Designing a two-helix face for the active-site rim of a TlpA family protein

The target is a TlpA family protein disulfide reductase from Sphingobacterium, a thioredoxin-like protein with a pair of active-site cysteines. The chemical problem is that greasy, aromatic surface lies right beside a strongly charged patch, so a small helical binder has to satisfy both at once. The reported binding changes are a computational model's predictions, as are the structures; nothing here was measured.

Target sequence: MFSLSAQTPRRDSGADESKAAQSDIVPLKIGHKVPEEFWTKEHLFYINGDTVRRTLEQYKGKLLVLDFWMIGCSKCFLHQQEINYYKQLHRDDLAVIMVNGVKTKNNYASIHSFLKNEWFQSLRLDSFSSIIESSYLEQLLQPTGYPMYYWINEYGILQTVTYRNLLDRDYVAPFLEK
Starting binder: MTFEEKIKELLELLGIFSDGAAQDFEMMEDELKENGENMSKKQLEEIIEDVIEIIEDMRKIMEYVKEKIKEIKEEIKQ

Structure prediction before any mutation:
């Protein structure tokens, strides 16, 4: 049985798991329900330069897409106009929440500074918000690249994981056509 | 901003997105090495589409920076 290290894409010897006390977040598998903590845990949200702590509880019952991104992922930003269009079109049934995890080494300061960059401003996004500095969601969902989209259905079940933005005019996800 | 600061910002932008693209290509290479023989045609087509998207995004960033550098070049002549 091989174990994977979170520090690099190469496999490292962290193989023997200890019973030592630690925060153990069990990775979520497709087809399984998110744990209750997923809904009730407070996450740090970046919203247009401000930060607030909020839970995801308000999104229970919707199709919830977690959109993992990082600074340096141009696709992550270039997709946002089309994603924002569909968020508005389906706002009663769909929520799309951007997530930046701690493995990106991005934090409030680096994110805030990058969003002032002239290139980013030229995208003319009406607003920008994201969960930032997430350890919990990153450990739960374990993104291996960016962007990655985690689709959690109205029953709180991780339904699928995609690398492609399926919220665009050329490729509409079938479960949005109900 | 001074010309030097503008140039520095543009070089930093290129560096940021070049590093991001390199990470994407490395992940795709690793995925193909580990799982490529077991991938369906559909899975391979998705990887191909992702590569094309990354290439097009890189071209857009390069054109943006190139145009901004040209603007600085003209402004320096004044």
């Amino acid at each position: 049985m091989f174990s994977l290290s979170a520090q690099t894409p190469r496999r490292d010897s962290g193989a023997d798991e200890s019973k030592a006390a630690q925060s153990d977040i069990v990775p979520l598998k497709i087809g399984h329900k998110v744990p209750e903590e997923f809904w009730t845990k407070e996450h740090l949200f970046y919203i247009n330069g401000d930060t607030v702590r909020r839970t995801l509880e308000q999104y229970k019952g919707k199709l919830l897409v977690l959109d993992f991104w990082m600074i340096g992922c141009s696709k992550c930003f270039l997709h946002q106009q089309e994603i924002n269009y569909y968020k508005q079109l389906h706002r009663d049934d769909l929520a799309v929440i951007m997530v930046n995890g701690v493995k990106t080494k991005n934090n409030y300061a680096s994110i805030h500074s990058f969003l002032k960059n002239e290139w980013f401003q030229s995208l003319r996004l009406d607003s920008f918000s994201s969960i930032i500095e997430s350890s919990y969601l990153e450990q739960l969902l374990q993104p291996t690249g960016y962007p990655m989209y985690y689709w959690i259905n109205e029953y709180g079940i991780l339904q699928t994981v995609t690398y492609r933005n399926l919220l665009d005019r050329d490729y509409v996800a079938p479960f949005l056509e109900k | 901003m001074t010309f030097e600061e503008k140039i520095k910002e543009l070089l930093e932008l290129l560096g940021i997105f070049s590093d991001g693209a390199a990470q994407d290509f490395e992940m795709m290479e690793d995925e193909l090495k580990e799982n490529g023989e077991n991938m369906s045609k559909k899975q391979l087509e998705e990887i191909i589409e992702d590569v094309i998207e990354i290439i097009e995004d890189m071209r857009k960033i390069m054109e943006y920076v190139k145009e901004k550098i040209k603007e600085i070049k003209e402004e320096i002549k004044q």

On the target, I71, G72, C73, F114 and W119 form the apolar part of the site. K75, R164 and R169 supply positive charge, with D170 close by, and T144 and G145 sit on a loop at one edge. In the starting model, binder helix 1 placed L13 against W119, I16 against I71 and F114, F17 in the middle of the apolar patch, Q23 on M70, and M27 on T144 and G145. Helix 2 paired E53 with K75, set D57 on L78, and laid I61 and Y64 on W119. This was the first baseline.

1. The mutations were E53N and D57W, both on helix 2. Together they made a poorer predicted binder, and the baseline stayed. E53 had held a salt bridge to the target's K75, and D57 had rested on L78. N53 has no charge to offer K75, which may have hurt, but the variant had no reliable modelled pose, so its new contacts can't be read or the blame divided.

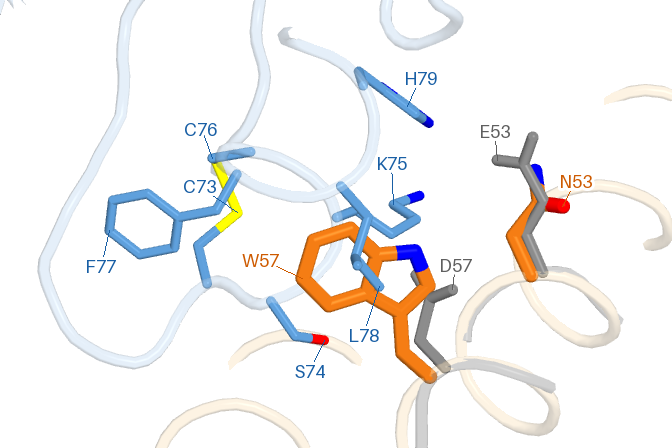
Close-up of E53N and D57W on the earlier design's pose, with target residues including K75 and L78; old side chains are gray, new ones orange and the target blue. Here and below, any dashes link polar atoms that lie close in one sampled model; only those that persist from model to model count as bonds in the text.

2. This round combined F17G and E34Q on helix 1 with D50W and I54E on helix 2. The set was inferior by the score, so the baseline stood. F17 had touched G72, C73, S74, F77, F114 and W119 on the target, while D50 and I54 only grazed K75 and E34 had no steady contact. Glycine has no side chain to fill that central spot, a likely cost, though the four changes weren't separated and no dependable pose came out.

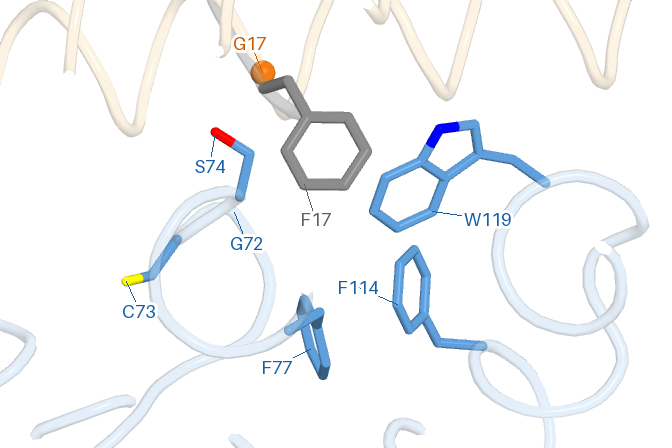
Close-up of F17G on the earlier design's pose, with target residues G72, C73, S74, F77, F114 and W119.

3. L13F, E34W, D50W and I61Y went in together. Computed binding went down, and the baseline was kept. L13 and I61 had both rested on the target's W119, and D50 had lightly touched K75 and Y163. Tryptophan at 50 removes a negative charge near basic residues, which may be part of the problem. With no trustworthy pose, the shares of the four can't be told apart.

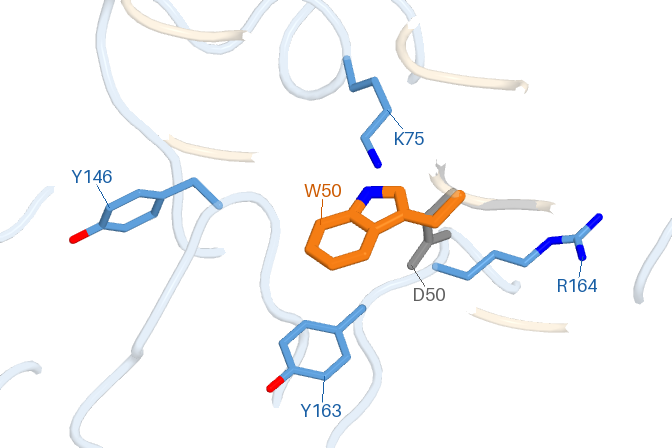
Close-up of D50W on the earlier design's pose, with target residues K75, Y146, Y163 and R164.

4. Here the pair was L13F and D30E, both on helix 1. It was predicted to destabilize the complex, leaving the baseline in place. D30 had no steady partner on the target and E30 keeps its charge, so the bulkier ring at 13, beside W119, is the likelier suspect. That remains a guess, since the model didn't settle on a pose.

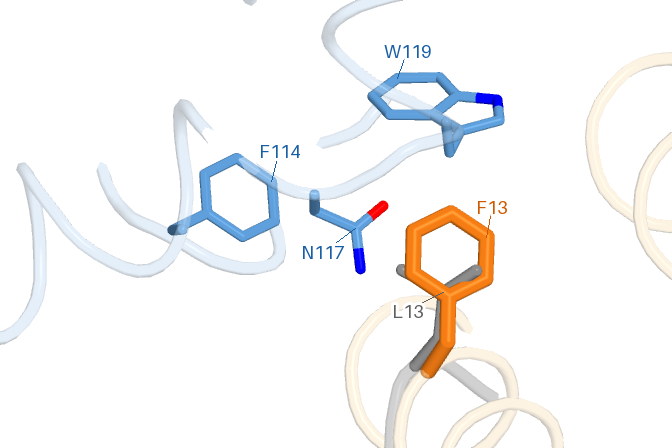
Close-up of L13F, with target residues F114, N117 and W119.

5. I16Q, F17L and D24H on helix 1 were joined by I54E on helix 2. The predicted effect was negative, and the baseline didn't move. I16 had sat on the target's I71 and F114, with F17 next to it in the apolar patch; D24 had only grazed Y146. A polar glutamine facing I71 and F114 is a plausible penalty, as is the loss of the ring at 17, but the bundle isolates neither and its pose was unreliable.

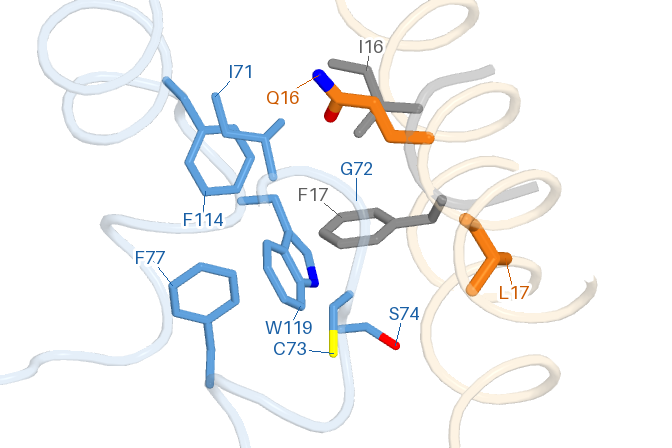
Close-up of I16Q and F17L, with target residues I71, G72, C73, S74, F77, F114 and W119.

6. D30Y was made alone. It left computed binding about where it was, so the baseline was retained. D30 had no steady contact with the target. Y30 brushed G14 as the whole pose shifted, and so slight a touch would be expected to add little.

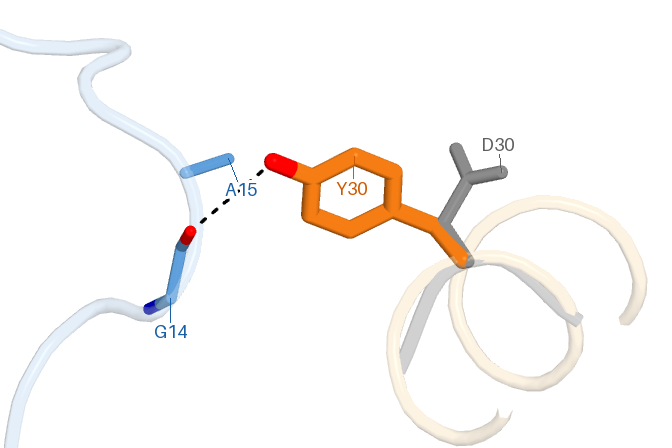
Close-up of D30Y with the old binder laid onto the new pose, showing target residues G14 and A15.

7. F17Y was another single mutation, adding one hydroxyl to the central ring. The variant was a poorer predicted binder, and F17 stayed in the baseline. Because nothing else changed, the loss belongs to this position. The likely reason is that a polar hydroxyl is unwelcome where F17 sits against F77, F114 and W119 of the target, although no confident pose was available to show where it went.

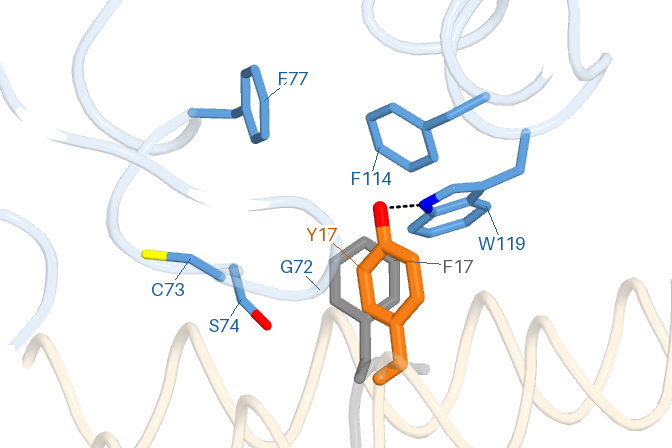
Close-up of F17Y, with target residues G72, C73, S74, F77, F114 and W119.

8. M27F changed the far end of the helix 1 contact surface. It was superior by the score and became the new baseline. M27 had touched the target's T144 and G145; F27 kept only T144 in a shifted pose, so local contacts don't explain the gain. Elsewhere, D50 picked up a salt bridge with R164, and that pairing of opposite charges may have helped.

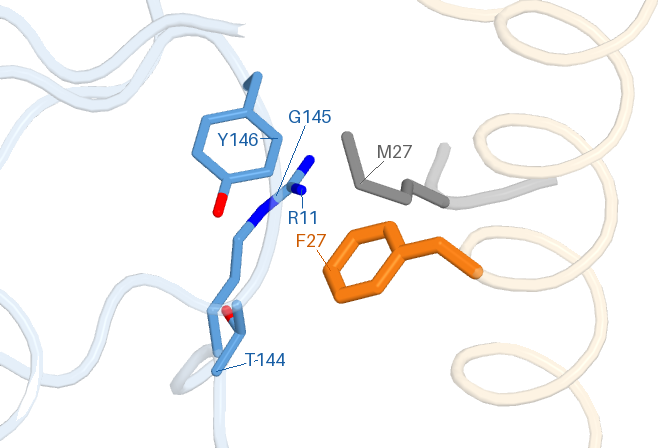
Close-up of M27F, with target residues R11, T144, G145 and Y146.

9. On top of F27, this round brought D30N, E31Q, E46N and I54E. The group was predicted to stabilize the complex, and all four were carried forward. E46 had only grazed the target's R164; at N46, the backbone hydrogen-bonded to R169 and the side chain to D170. E54 formed a salt bridge with K75, as did D24, while E53 lost its contact there. N30 and Q31 made no steady contact. The new polar pairings plausibly drove the gain, but no single mutation can claim it.

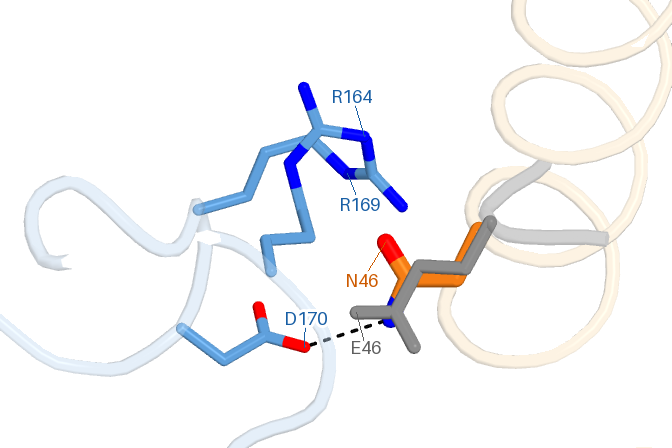
Close-up of E46N, with target residues R164, R169 and D170.

10. R59E and Y64F were tried on helix 2. Computed binding stayed essentially level, so the baseline was unchanged. Position 59 had no steady target contact before or after. Y64 had rested on W119, and F64 reached E118 and S122 as well, with K68 also settling against E118. Why the wider contact brought no gain isn't clear from the model; an offsetting cost from E59 is possible but untested.

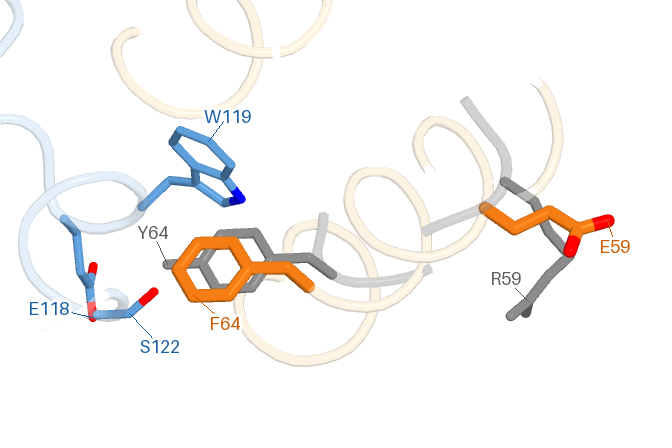
Close-up of R59E and Y64F, with target residues E118, W119 and S122.

11. L13E was a lone change. It was predicted to destabilize the complex, and L13 was kept in the baseline. Leucine had lain on the target's F114 and W119; E13 hydrogen-bonded to S74 instead. The pose shifted, and I16 left I71 and F114 for M70, G72 and C73. A charged side chain is a poor match for two aromatic rings, and the new hydrogen bond apparently didn't make up for that.

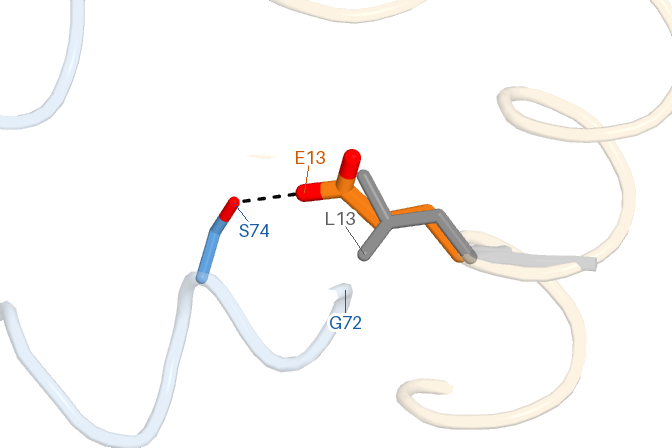
Close-up of L13E with the old binder laid onto the new pose, showing target residues G72 and S74.

12. L13I, F17S, G20S and E53A were combined. The computed loss was large, and the baseline held. I13 and S17 were left grazing the target's G72 and S74, away from F114 and W119. S20 did gain hydrogen bonds to K75 and to the backbone of Y146, but A53 gave up a salt bridge with R164, and F27 came off T144. Losing the aromatic ring at 17 probably mattered, though the bundle can't prove it.

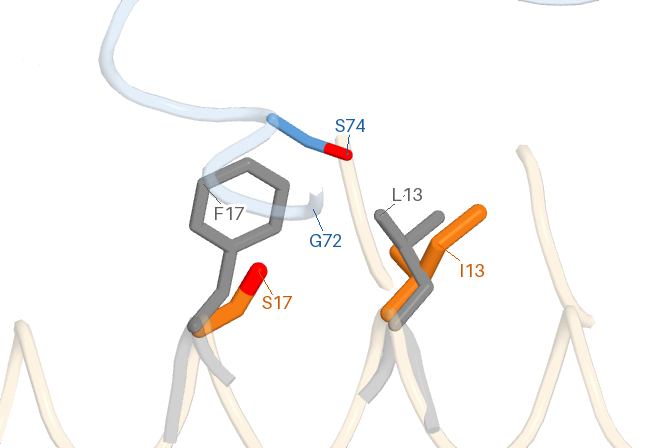
Close-up of L13I and F17S with the old binder laid onto the new pose, showing target residues G72 and S74.

13. D57N and Y64F were paired on helix 2. The result was a far better predicted binder, and both entered the baseline. D57 had made a salt bridge with the target's K75; N57 rested on L78 instead. F64 lay on E118 and W119. E53 returned to K75 as E54 let go, F27 reached M148, and N46 touched R164. An uncharged residue may suit L78 better, but the credit belongs to the pair.

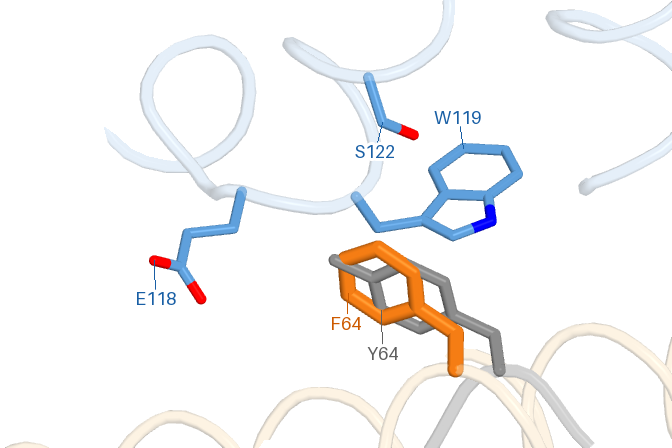
Close-up of Y64F, with target residues E118, W119 and S122.

14. K8I was made near the start of helix 1. The score was practically unchanged, and the baseline stayed as it was. Neither side chain had a steady contact with the target, which fits the flat result. The modelled salt bridge between E49 and the target's R169 did disappear, without a visible penalty.

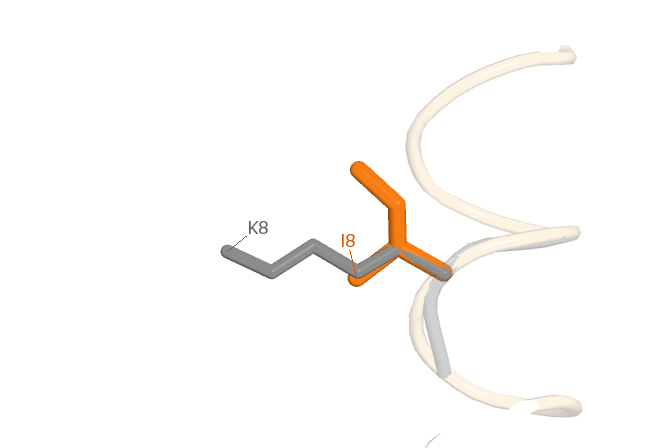
Close-up of K8I, where no target residue is close enough to be drawn.

15. Q31M, E53W, E54H and N57Q came as a set. Computed binding went down sharply, so the baseline was kept. Q31 had by then been hydrogen-bonding to the target's Y163, and M31 could only pack on it. W53 touched K75 and L78 but lost E53's hydrogen bond to H79. Q57 still lay on L78. Fewer polar pairings may explain part of the drop, with the shares unknown.

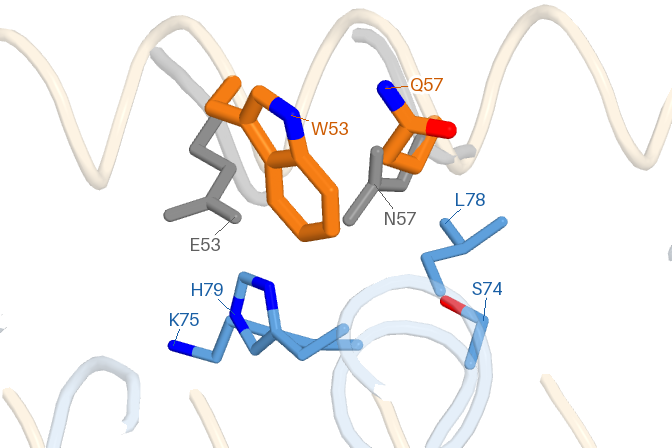
Close-up of E53W and N57Q, with target residues S74, K75, L78 and H79.

16. I16F and F17L on helix 1 were combined with E53Q and E54P on helix 2. By the score this was far inferior, and the baseline stood. The first two redistribute bulk against the target's I71, F114 and W119. Proline is a known helix breaker, so E54P may have disturbed helix 2 itself. No confident pose emerged, so these causes can't be ranked.

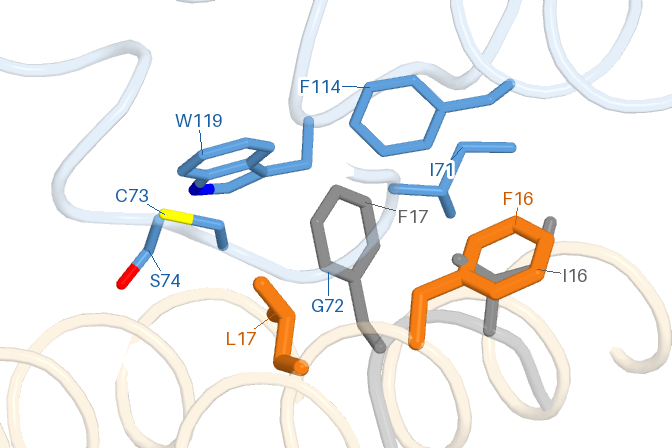
Close-up of I16F and F17L, with target residues I71, G72, C73, S74, F114 and W119.

17. F27H was tested singly. The predicted effect was negative, and F27 remained. Phenylalanine had touched the target's T144, G145, M148 and Y163. H27 gained a hydrogen bond to the backbone of T144 but lost M148 and Y163, and N46 lost its bond to D170. A more polar ring is probably a weaker partner for M148.

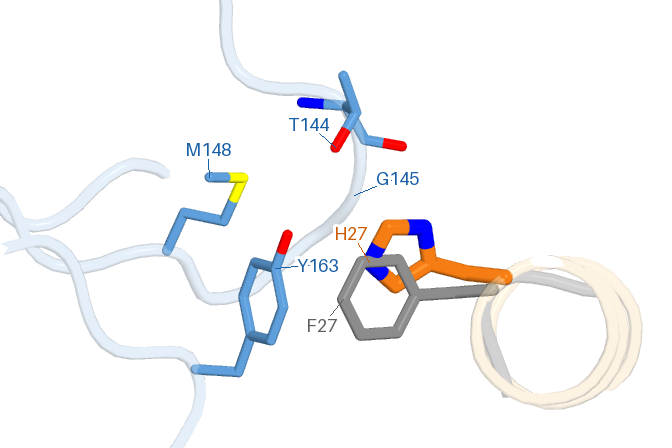
Close-up of F27H, with target residues T144, G145, M148 and Y163.

18. N57M was also a single change. It was a poorer predicted binder, and N57 was retained. M57 still lay on the target's L78 and added S74, so the direct contact grew. However, E53 lost its hydrogen bond to H79 and E49 its salt bridge with R169. Those polar losses may outweigh the extra packing.

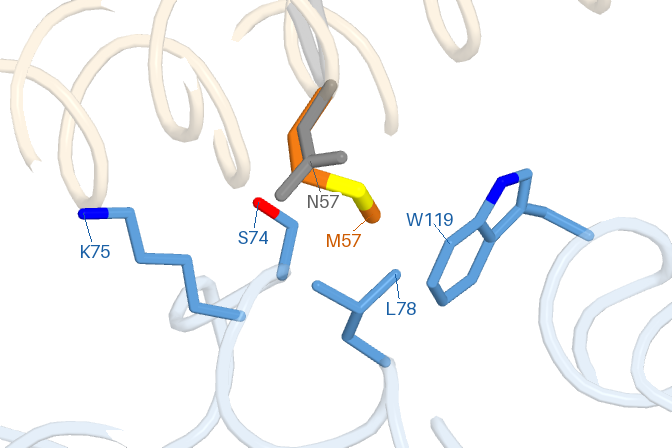
Close-up of N57M, with target residues S74, K75, L78 and W119.

The best design overall was therefore the one from round 13, predicted to bind far better than the start. It carries M27F, D30N, E31Q, E46N, I54E, D57N and Y64F.

Final binder: MTFEEKIKELLELLGIFSDGAAQDFEFMENQLKENGENMSKKQLENIIEDVIEEIENMRKIMEFVKEKIKEIKEEIKQ

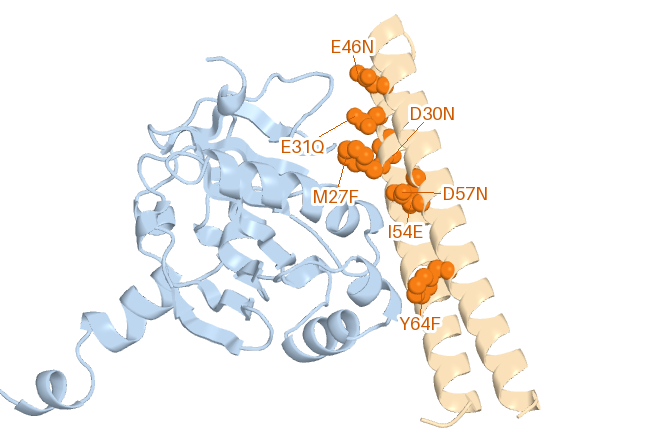
The whole final complex, with the target pale blue, the binder pale orange, and side chains that differ from the start shown as orange spheres.

What does this target want from a binder? The predictions favor an apolar stripe on helix 1: L13 on W119, I16 on I71 and F114, and F17 at the center. Position 17 looks strict, since even an added hydroxyl cost predicted binding, and glutamate at 13 did too. Other replacements at 13, 16 and 17 fell only in bundles, so they are weaker evidence. At 27, phenylalanine outscored both methionine and histidine in single changes.

Helix 2 should finish the greasy side with I61 and F64 near W119, and meet the basic patch with polar and acidic groups: N46 at R169 and D170, E49 and D50 at R164 and R169, and E53 by K75 and H79. Every bundle that replaced D50 or E53 lost, though none isolates them. Asparagine at 57 beat methionine directly; its advantage over aspartate was seen only alongside Y64F. Glutamate at 54 appeared in both losing and winning sets, so its own value is open.

The predictions advise against polar groups in the apolar center, and against giving up charged or hydrogen-bonding partners near the basic patch for extra bulk. Positions without steady target contact, such as 8 and 30, offered little leverage when changed alone.